# Design review: a minibinder against elongation factor 1-beta

The target was elongation factor 1-beta from Methanosarcina acetivorans.

Target sequence: MGDVAAKIKIMPESIETDLAELKEKIKAVIPAKADLHGDIVEEPIAFGLKALIVTLIVNDEEGGTEPAEEAFAKVSGVENVQVLEAYRI

Starting binder sequence: SRERRLDRLIERARREGDPATAEALEALKREPVERPEDFPSFVRQLRPSSEGWGEIIRVIRAGYSPRERRRFDREVVELALRQ

Here is the predicted structure of the unmutated complex.
């Protein structure tokens, strides 16, 4: 299996963004071909902002992380989506 | 009031051993961040704790109109992304 584990960082629009609600929105749009690995983690960034770290198992032959990146970027409350790292597993 | 809130936050920061955050709140009391675009200049001169930043940001944001808050949120996120 050519599966890849990828960590994706999601930056909220503001310090006031409800992160629990944002987590649920993100889970709801995970592509059918991707699997959520573990919990979505909150990571402090700066100025009291926290990012969400999403770990997904995806398949390189089915677009890798791109479908997830596109879906996450459209979620209300998301300012930025960045793939931090990816490992073949 | 804003000034009473700042006084309480300053005293709490000192009681908890966070003088850097207390100094930042004192500066904010003397020189409010009048416009969202002034925030980067404010940030350059101060080093509050990570925990202190959240309170500072919320105090600044509370003084803005809805339009100013949207601009402020973008300034904060842009600066955070450069960290």
């Amino acid at each position: 299996m050519g599966d890849v584990a990828a960590k994706i960082k999601i930056m909220p629009e503001s310090i006031e963004t409800d992160l629990a609600e944002l987590k649920e929105k993100i889970k709801a749009v995970i592509p059918a071909k991707a699997d959520l690995h573990g919990d979505i983690v909150e990571e402090p960034i700066a100025f009291g902002l926290k990012a969400l770290i999403v770990t997904l198992i995806v398949n390189d032959e089915e677009g890798g992380t791109e479908p997830a990146e596109e879906a996450f970027a459209k979620v209300s409350g998301v300012e930025n989506v960045q793939v931090l790292e990816a490992y073949r597993i | 009031s804003r000034e009473r809130r700042l006084d309480r936050l300053i005293e709490r920061a000192r009681r908890e051993g966070d003088p850097a955050t207390a100094e930042a709140l004192e500066a904010l009391k003397r020189e409010p961040v009048e416009r969202p675009e002034d925030f980067p200049s404010f940030v350059r001169q101060l080093r509050p704790s990570s925990e202190g930043w959240g309170e500072i940001i919320r105090v600044i944001r509370a003084g803005y109109s809805p339009r100013e808050r949207r601009r402020f949120d973008r300034e904060v996120v842009e600066l955070a992304l450069r960290q």

Every structure and outcome described here was computed, and none comes from a measurement.

## Trial 1: V77E

V77E, in binder helix 5, ranked far worse than the starting design. Val77 had packed against target Glu13, Leu49 and Glu79, and the variant had no reliable binding pose. A carboxylate probably suited neither the leucine nor the two acidic neighbours.

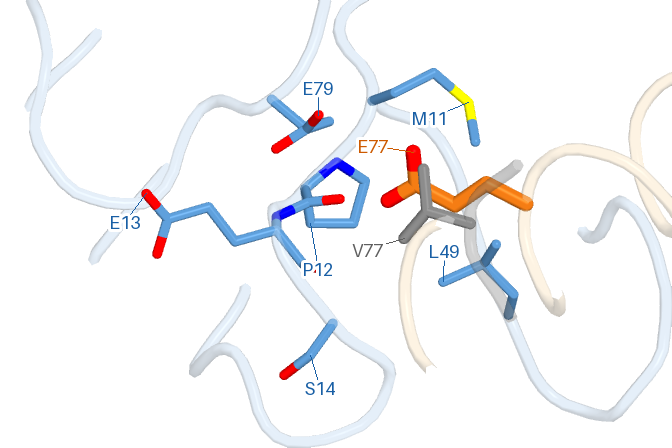
V77E near target Glu13, Leu49 and Glu79, with the old side chain gray, the new one orange and target residues blue. Each close-up shows one of several predicted models, with close polar atoms joined by dashes; the discussion ignores those that don't recur across predictions.

## Trial 2: V77R, L79W, L81R

Together, V77R, L79W and L81R were strongly disfavored by the calculation, and the binder could not be placed with confidence. Leu79 had touched target Phe47, while Leu81 met target Met11 and Asn80. Added charge and bulk may have disrupted this nonpolar face of helix 5, despite the acidic target residues near position 77.

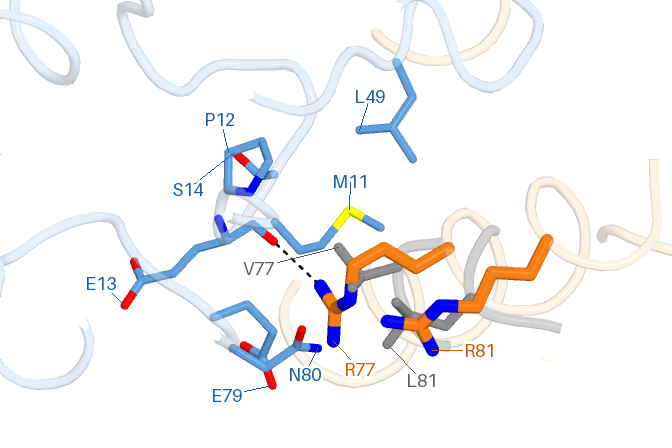
V77R and L81R beside target Met11, Glu13, Glu79 and Asn80.

## Trial 3: L79T, A80L

With L79T and A80L, the modelled interface deteriorated sharply. Both original residues had rested against target Phe47, and no dependable pose remained. Threonine offers less nonpolar surface than leucine, while leucine needs more room than alanine; either could have mattered.

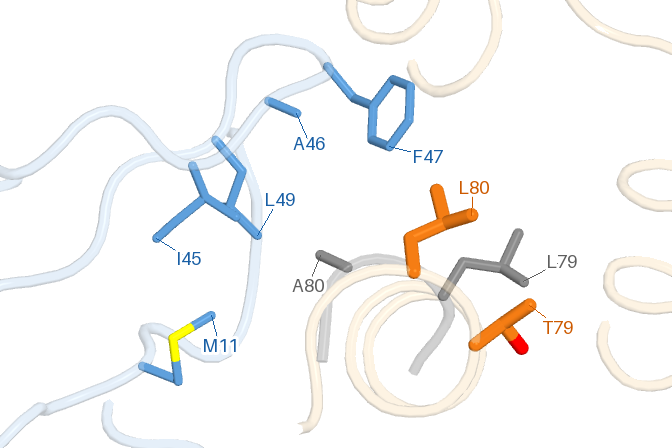
L79T and A80L around target Ala46, Phe47 and Leu49.

## Trial 4: W53Y, L81Y

The pair W53Y and L81Y was predicted to be highly deleterious. Trp53 in helix 4 had contacted target Phe47, and Leu81 target Met11 and Asn80. The new placement was uncertain, perhaps because tyrosine matches neither the broad indole nor the branched shape of leucine.

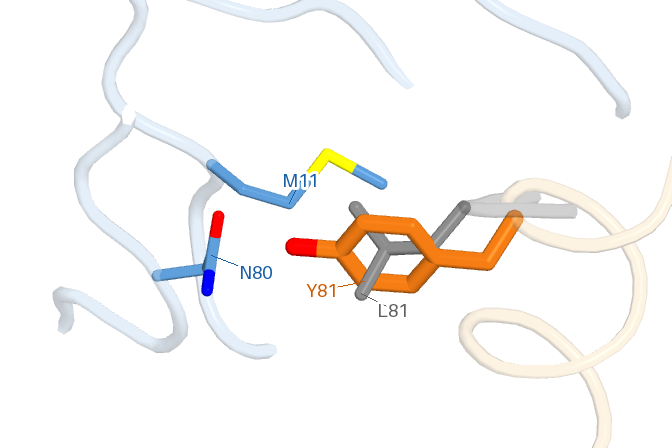
L81Y next to target Met11 and Asn80.

## Trial 5: V43S

V43S, in helix 3, ranked far better and became the running best. Serine kept the contact valine had made with target Phe47. Binder Phe39 gained a contact with that residue, while binder Ala80 lost its own. The smaller side chain may have let the two phenylalanines approach each other.

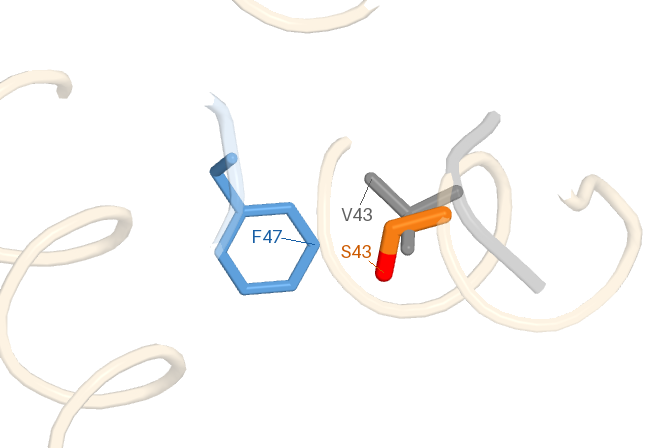
V43S beside target Phe47.

## Trial 6: G54A

Added to the V43S design, G54A made the modelled interaction weaker. Like glycine, alanine at this helix 4 position only grazed target Ile15, Phe47 and Gly48. Binder Ala80 and Gln83 gained contacts with target Phe47, but binder Ile57, Arg58 and Val77 lost theirs with target Phe47, Ile15 and Leu49, respectively. The methyl group may have shifted how the helices sat.

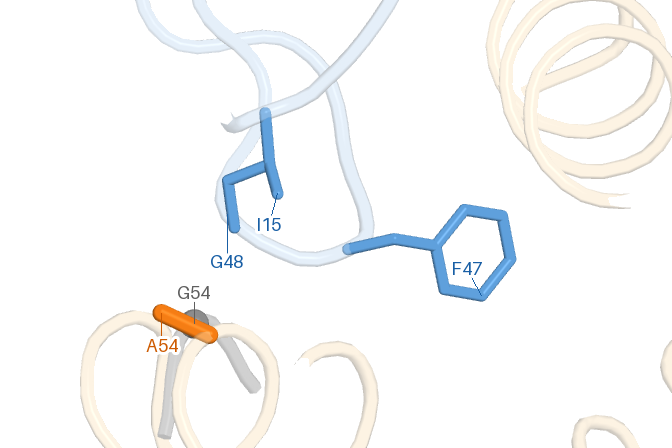
G54A near target Ile15, Phe47 and Gly48.

## Trial 7: L46I, S50D, G54A

L46I, S50D and G54A were predicted to be neutral as a set and were not kept. Loop position 46 still made no lasting target contact, and positions 50 and 54 stayed marginal. Binder Ala80 and Gln83 picked up target Phe47, while binder Ser43, Arg58 and Val76 gave up packing. These contacts do not explain why the set fared better than G54A alone.

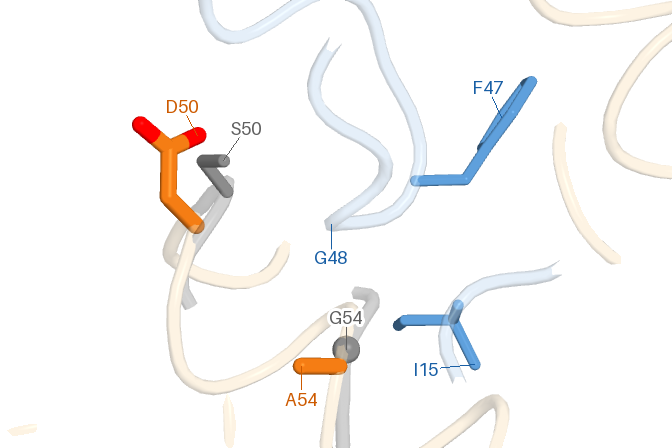
G54A and S50D with target Ile15, Phe47 and Gly48.

## Trial 8: F39M, G54Y

The calculation strongly disfavored F39M with G54Y, giving no trustworthy pose. Methionine removed the aromatic ring that had met target Phe47, and tyrosine put a large ring where glycine had skimmed the target. Lost packing and crowding were both plausible causes.

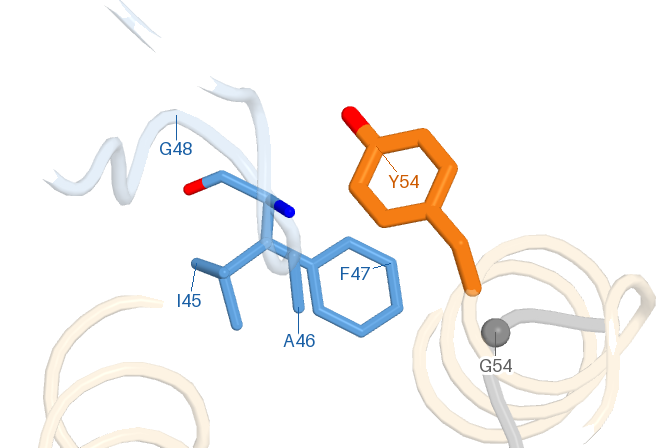
G54Y near target Ile45, Ala46, Phe47 and Gly48, with the old binder laid onto the new pose.

## Trial 9: W53F, I57Y, V76F

Combining W53F, I57Y and V76F ranked far worse. All three original residues had bordered target Phe47, with Ile57 also reaching target Ile15 and Val76 target Leu49. The binder's position became uncertain, possibly because the new rings overfilled the space around Phe47.

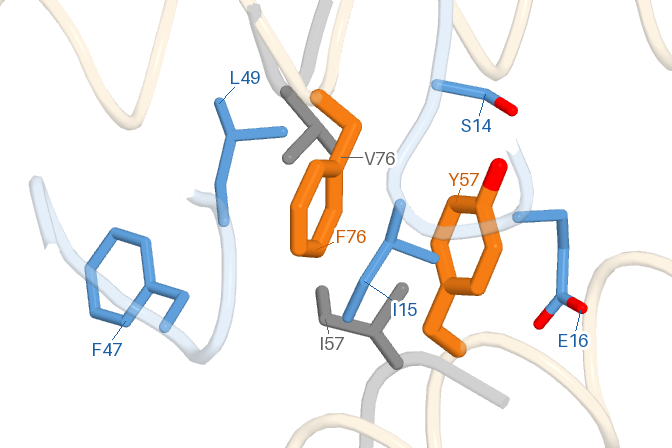
I57Y and V76F among target Ile15, Phe47 and Leu49.

## Trial 10: G52L, G54A, I57T

The modelled interface improved slightly with G52L, G54A and I57T, which joined V43S in the running best. Thr57 still touched target Ile15, but exchanged packing against target Phe47 for a hydrogen bond to its backbone. Ala54 now sat against target Gly48, while Leu52 had no consistent target contact. Threonine's hydroxyl and methyl may suit this partly polar site, although its contribution was not isolated.

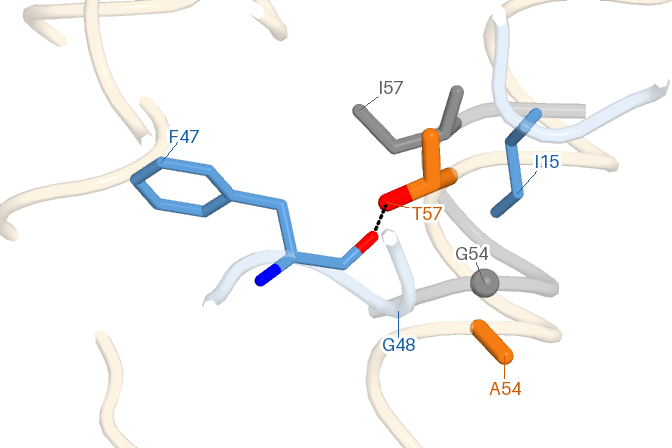
I57T and G54A beside target Ile15, Phe47 and Gly48.

## Trial 11: E37D, A54G, T57Y

E37D, A54G and T57Y made the modelled interaction much weaker. Tyr57 lay against target Ile15 and Glu16 but lacked threonine's hydrogen bond, Gly54 only brushed target Gly48, and position 37 stayed outside the interface. Binder Ala80 reached target Leu49, but binder Arg58, Arg61 and Val76 lost packing with target Ile15, Glu16 and Phe47, respectively. The bulky tyrosine may have displaced them.

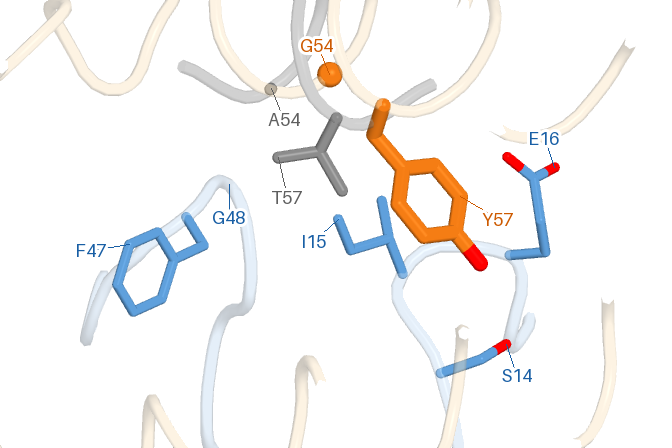
T57Y and A54G near target Ile15, Glu16, Phe47 and Gly48.

## Trial 12: S43W, D73Y, L81F

A variant carrying S43W, D73Y and L81F ranked far worse and had no convincing pose. The replaced residues had touched target Phe47, Ser14, and Met11 with Asn80, respectively. Tryptophan may have filled the room serine left at position 43, though either of the other rings could also have interfered.

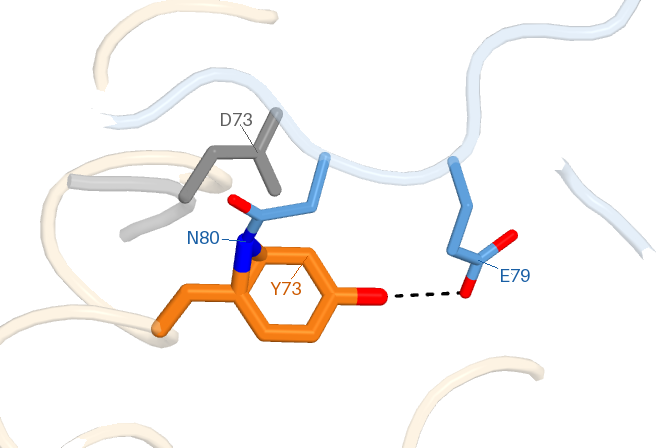
D73Y near target Glu79 and Asn80, with the old binder laid onto the new pose.

## Trial 13: F39Y, R58S

F39Y with R58S was predicted to be strongly deleterious, leaving the binding mode unresolved. Arg58 had packed against target Ile15 and formed a salt bridge with target Glu16, which a short, neutral serine cannot reproduce. The added hydroxyl at position 39 might also have disturbed packing with target Phe47.

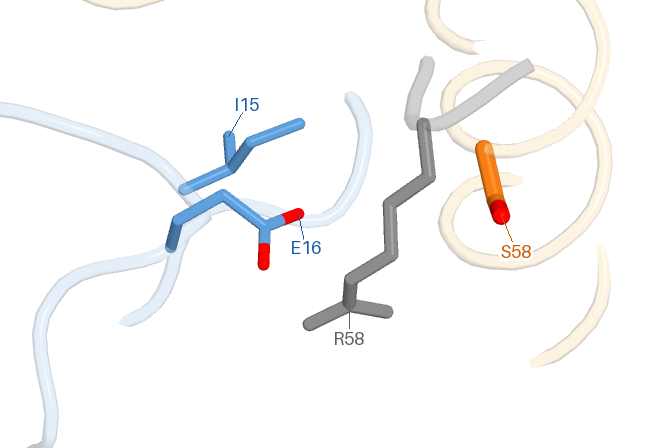
R58S beside target Ile15 and Glu16.

## Trial 14: S50D, E75I

S50D with E75I was favored by the calculation, and both were carried forward. Ser50 had only skirted target Pro44 and Gly48, whereas Asp50 settled against Pro44. Binder Arg58 also gained packing with target Glu16. Position 75 had no persistent target contact before or after, so any effect there was probably indirect. Neither substitution was tested alone.

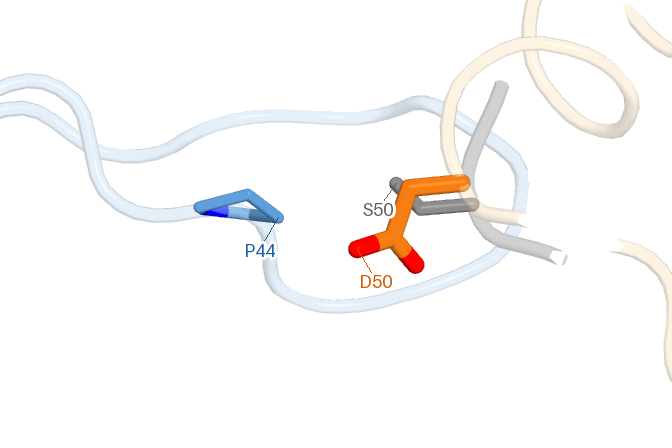
S50D next to target Pro44.

## Trial 15: W53Q, L79Y

W53Q and L79Y ranked worse than the new running best. Both positions still met target Phe47, Tyr79 added target Ala46, and binder Val76 and Ala80 gained contacts too. In helix 4, however, Asp50 and Ala54 lost their packing with target Pro44 and Gly48, and Arg58 lost a hydrogen bond to the backbone of target Ile15. Gains along helix 5 apparently did not offset those losses.

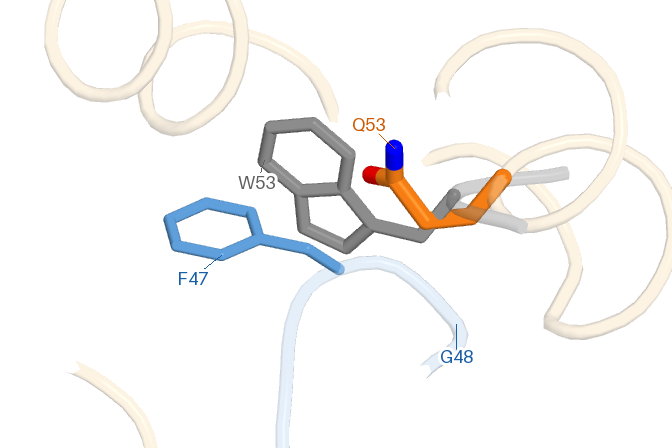
W53Q with target Phe47 and Gly48.

## Trial 16: D73Y, Q83W

After D73Y and Q83W, the modelled interface deteriorated greatly. Asp73 had contacted target Ser14, and the terminal Gln83 target Ala46. No reliable arrangement emerged, perhaps because large rings fitted poorly against these small residues.

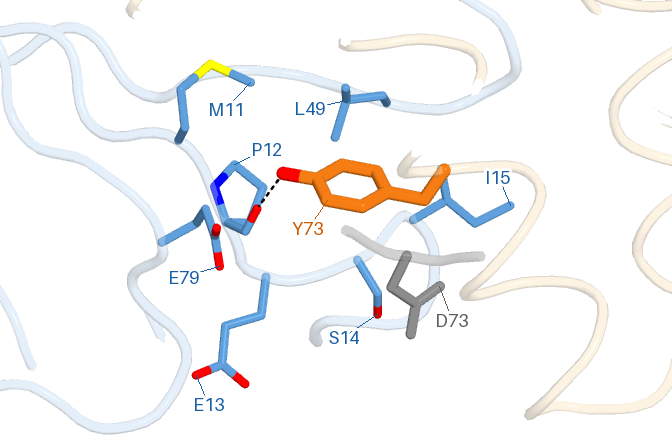
D73Y near target Glu13, Ser14 and Ile15.

## Trial 17: R58I, L79V, L81I

The set R58I, L79V and L81I was heavily disfavored by the calculation, and its pose was uncertain. Isoleucine lacks the charged, hydrogen-bonding group with which Arg58 could engage target Glu16 and the Ile15 backbone. Beta-branching at positions 79 and 81 may also have strained helix 5 or altered its fit to target Phe47 and Met11.

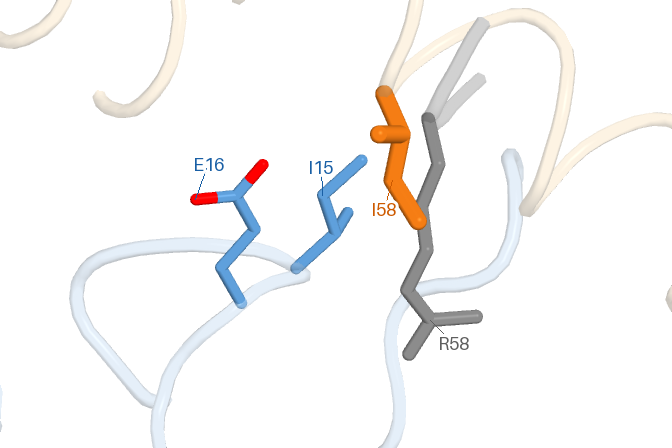
R58I beside target Ile15 and Glu16.

## Trial 18: F39L, R58V, R61L

The modelled interaction became far weaker with F39L, R58V and R61L. The binder lost both arginines facing target Glu16, along with an aromatic partner for target Phe47, and could not be positioned reliably. Removing positive charge opposite the glutamate was a likely contributor.

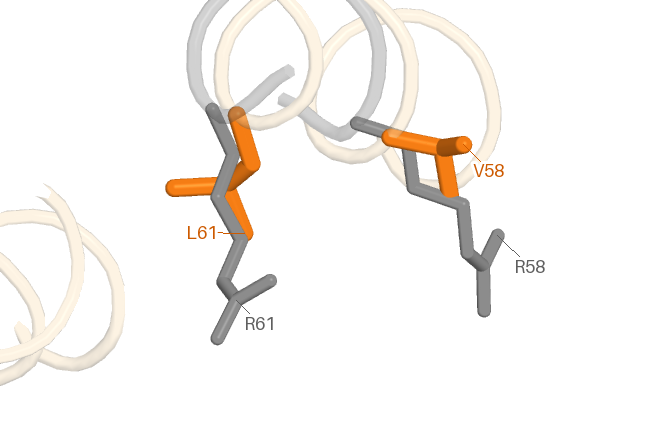
R58V and R61L with the old binder laid onto the new pose and no target residue close enough to draw.

## Trial 19: E11A

E11A, in helix 1, left the ranking about unchanged and was not retained. Neither side chain made a sustained target contact, consistent with that result, although binder Val77 lost its packing against target Glu13.

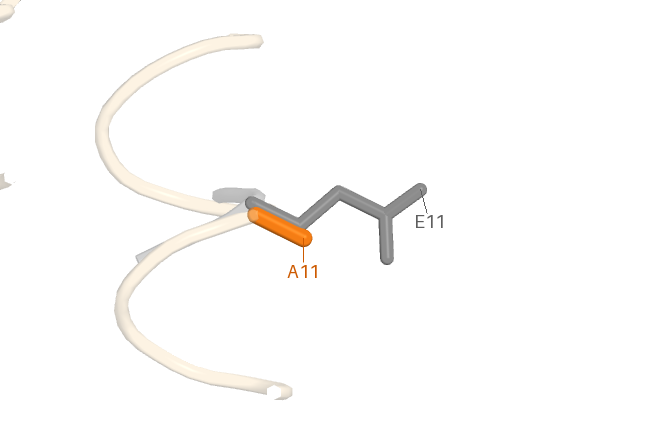
E11A, with no target residue close enough to draw.

## The best design and what the predictions favor

The overall best came from trial 14 and carried V43S, S50D, G52L, G54A, I57T and E75I. It ranked far better than the start, with a confidently predicted interface.

Final binder sequence: SRERRLDRLIERARREGDPATAEALEALKREPVERPEDFPSFSRQLRPSDELWAEITRVIRAGYSPRERRRFDRIVVELALRQ

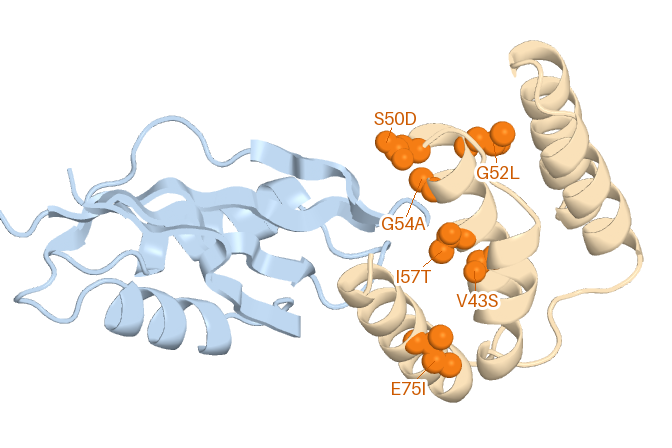
The final complex, with the target pale blue, the binder pale orange and side chains that differ from the start as orange spheres.

The predictions favored surrounding target Phe47 with binder Phe39, Ser43, Trp53, Val76, Leu79 and Ala80, a mix of aromatic, aliphatic and small side chains. Serine at position 43 was the only substitution predicted to help on its own. Binder Val77 and Leu81 supplied further aliphatic packing around target Met11, and binder Arg74 formed a salt bridge with target Glu79.

Along helix 4, the favored design placed Asp50 against target Pro44, Ala54 against target Gly48, and a small hydrogen-bonding Thr57 at the backbone of target Phe47. These arrived in combinations, and G54A alone was disfavored. Positively charged Arg58 and Arg61 faced target Glu16.

The calculations argued against glutamate at binder position 77 and, on evidence from combined substitutions only, against replacing Trp53, Arg58 or Leu81 or introducing large rings at positions 43, 54, 57 and 73.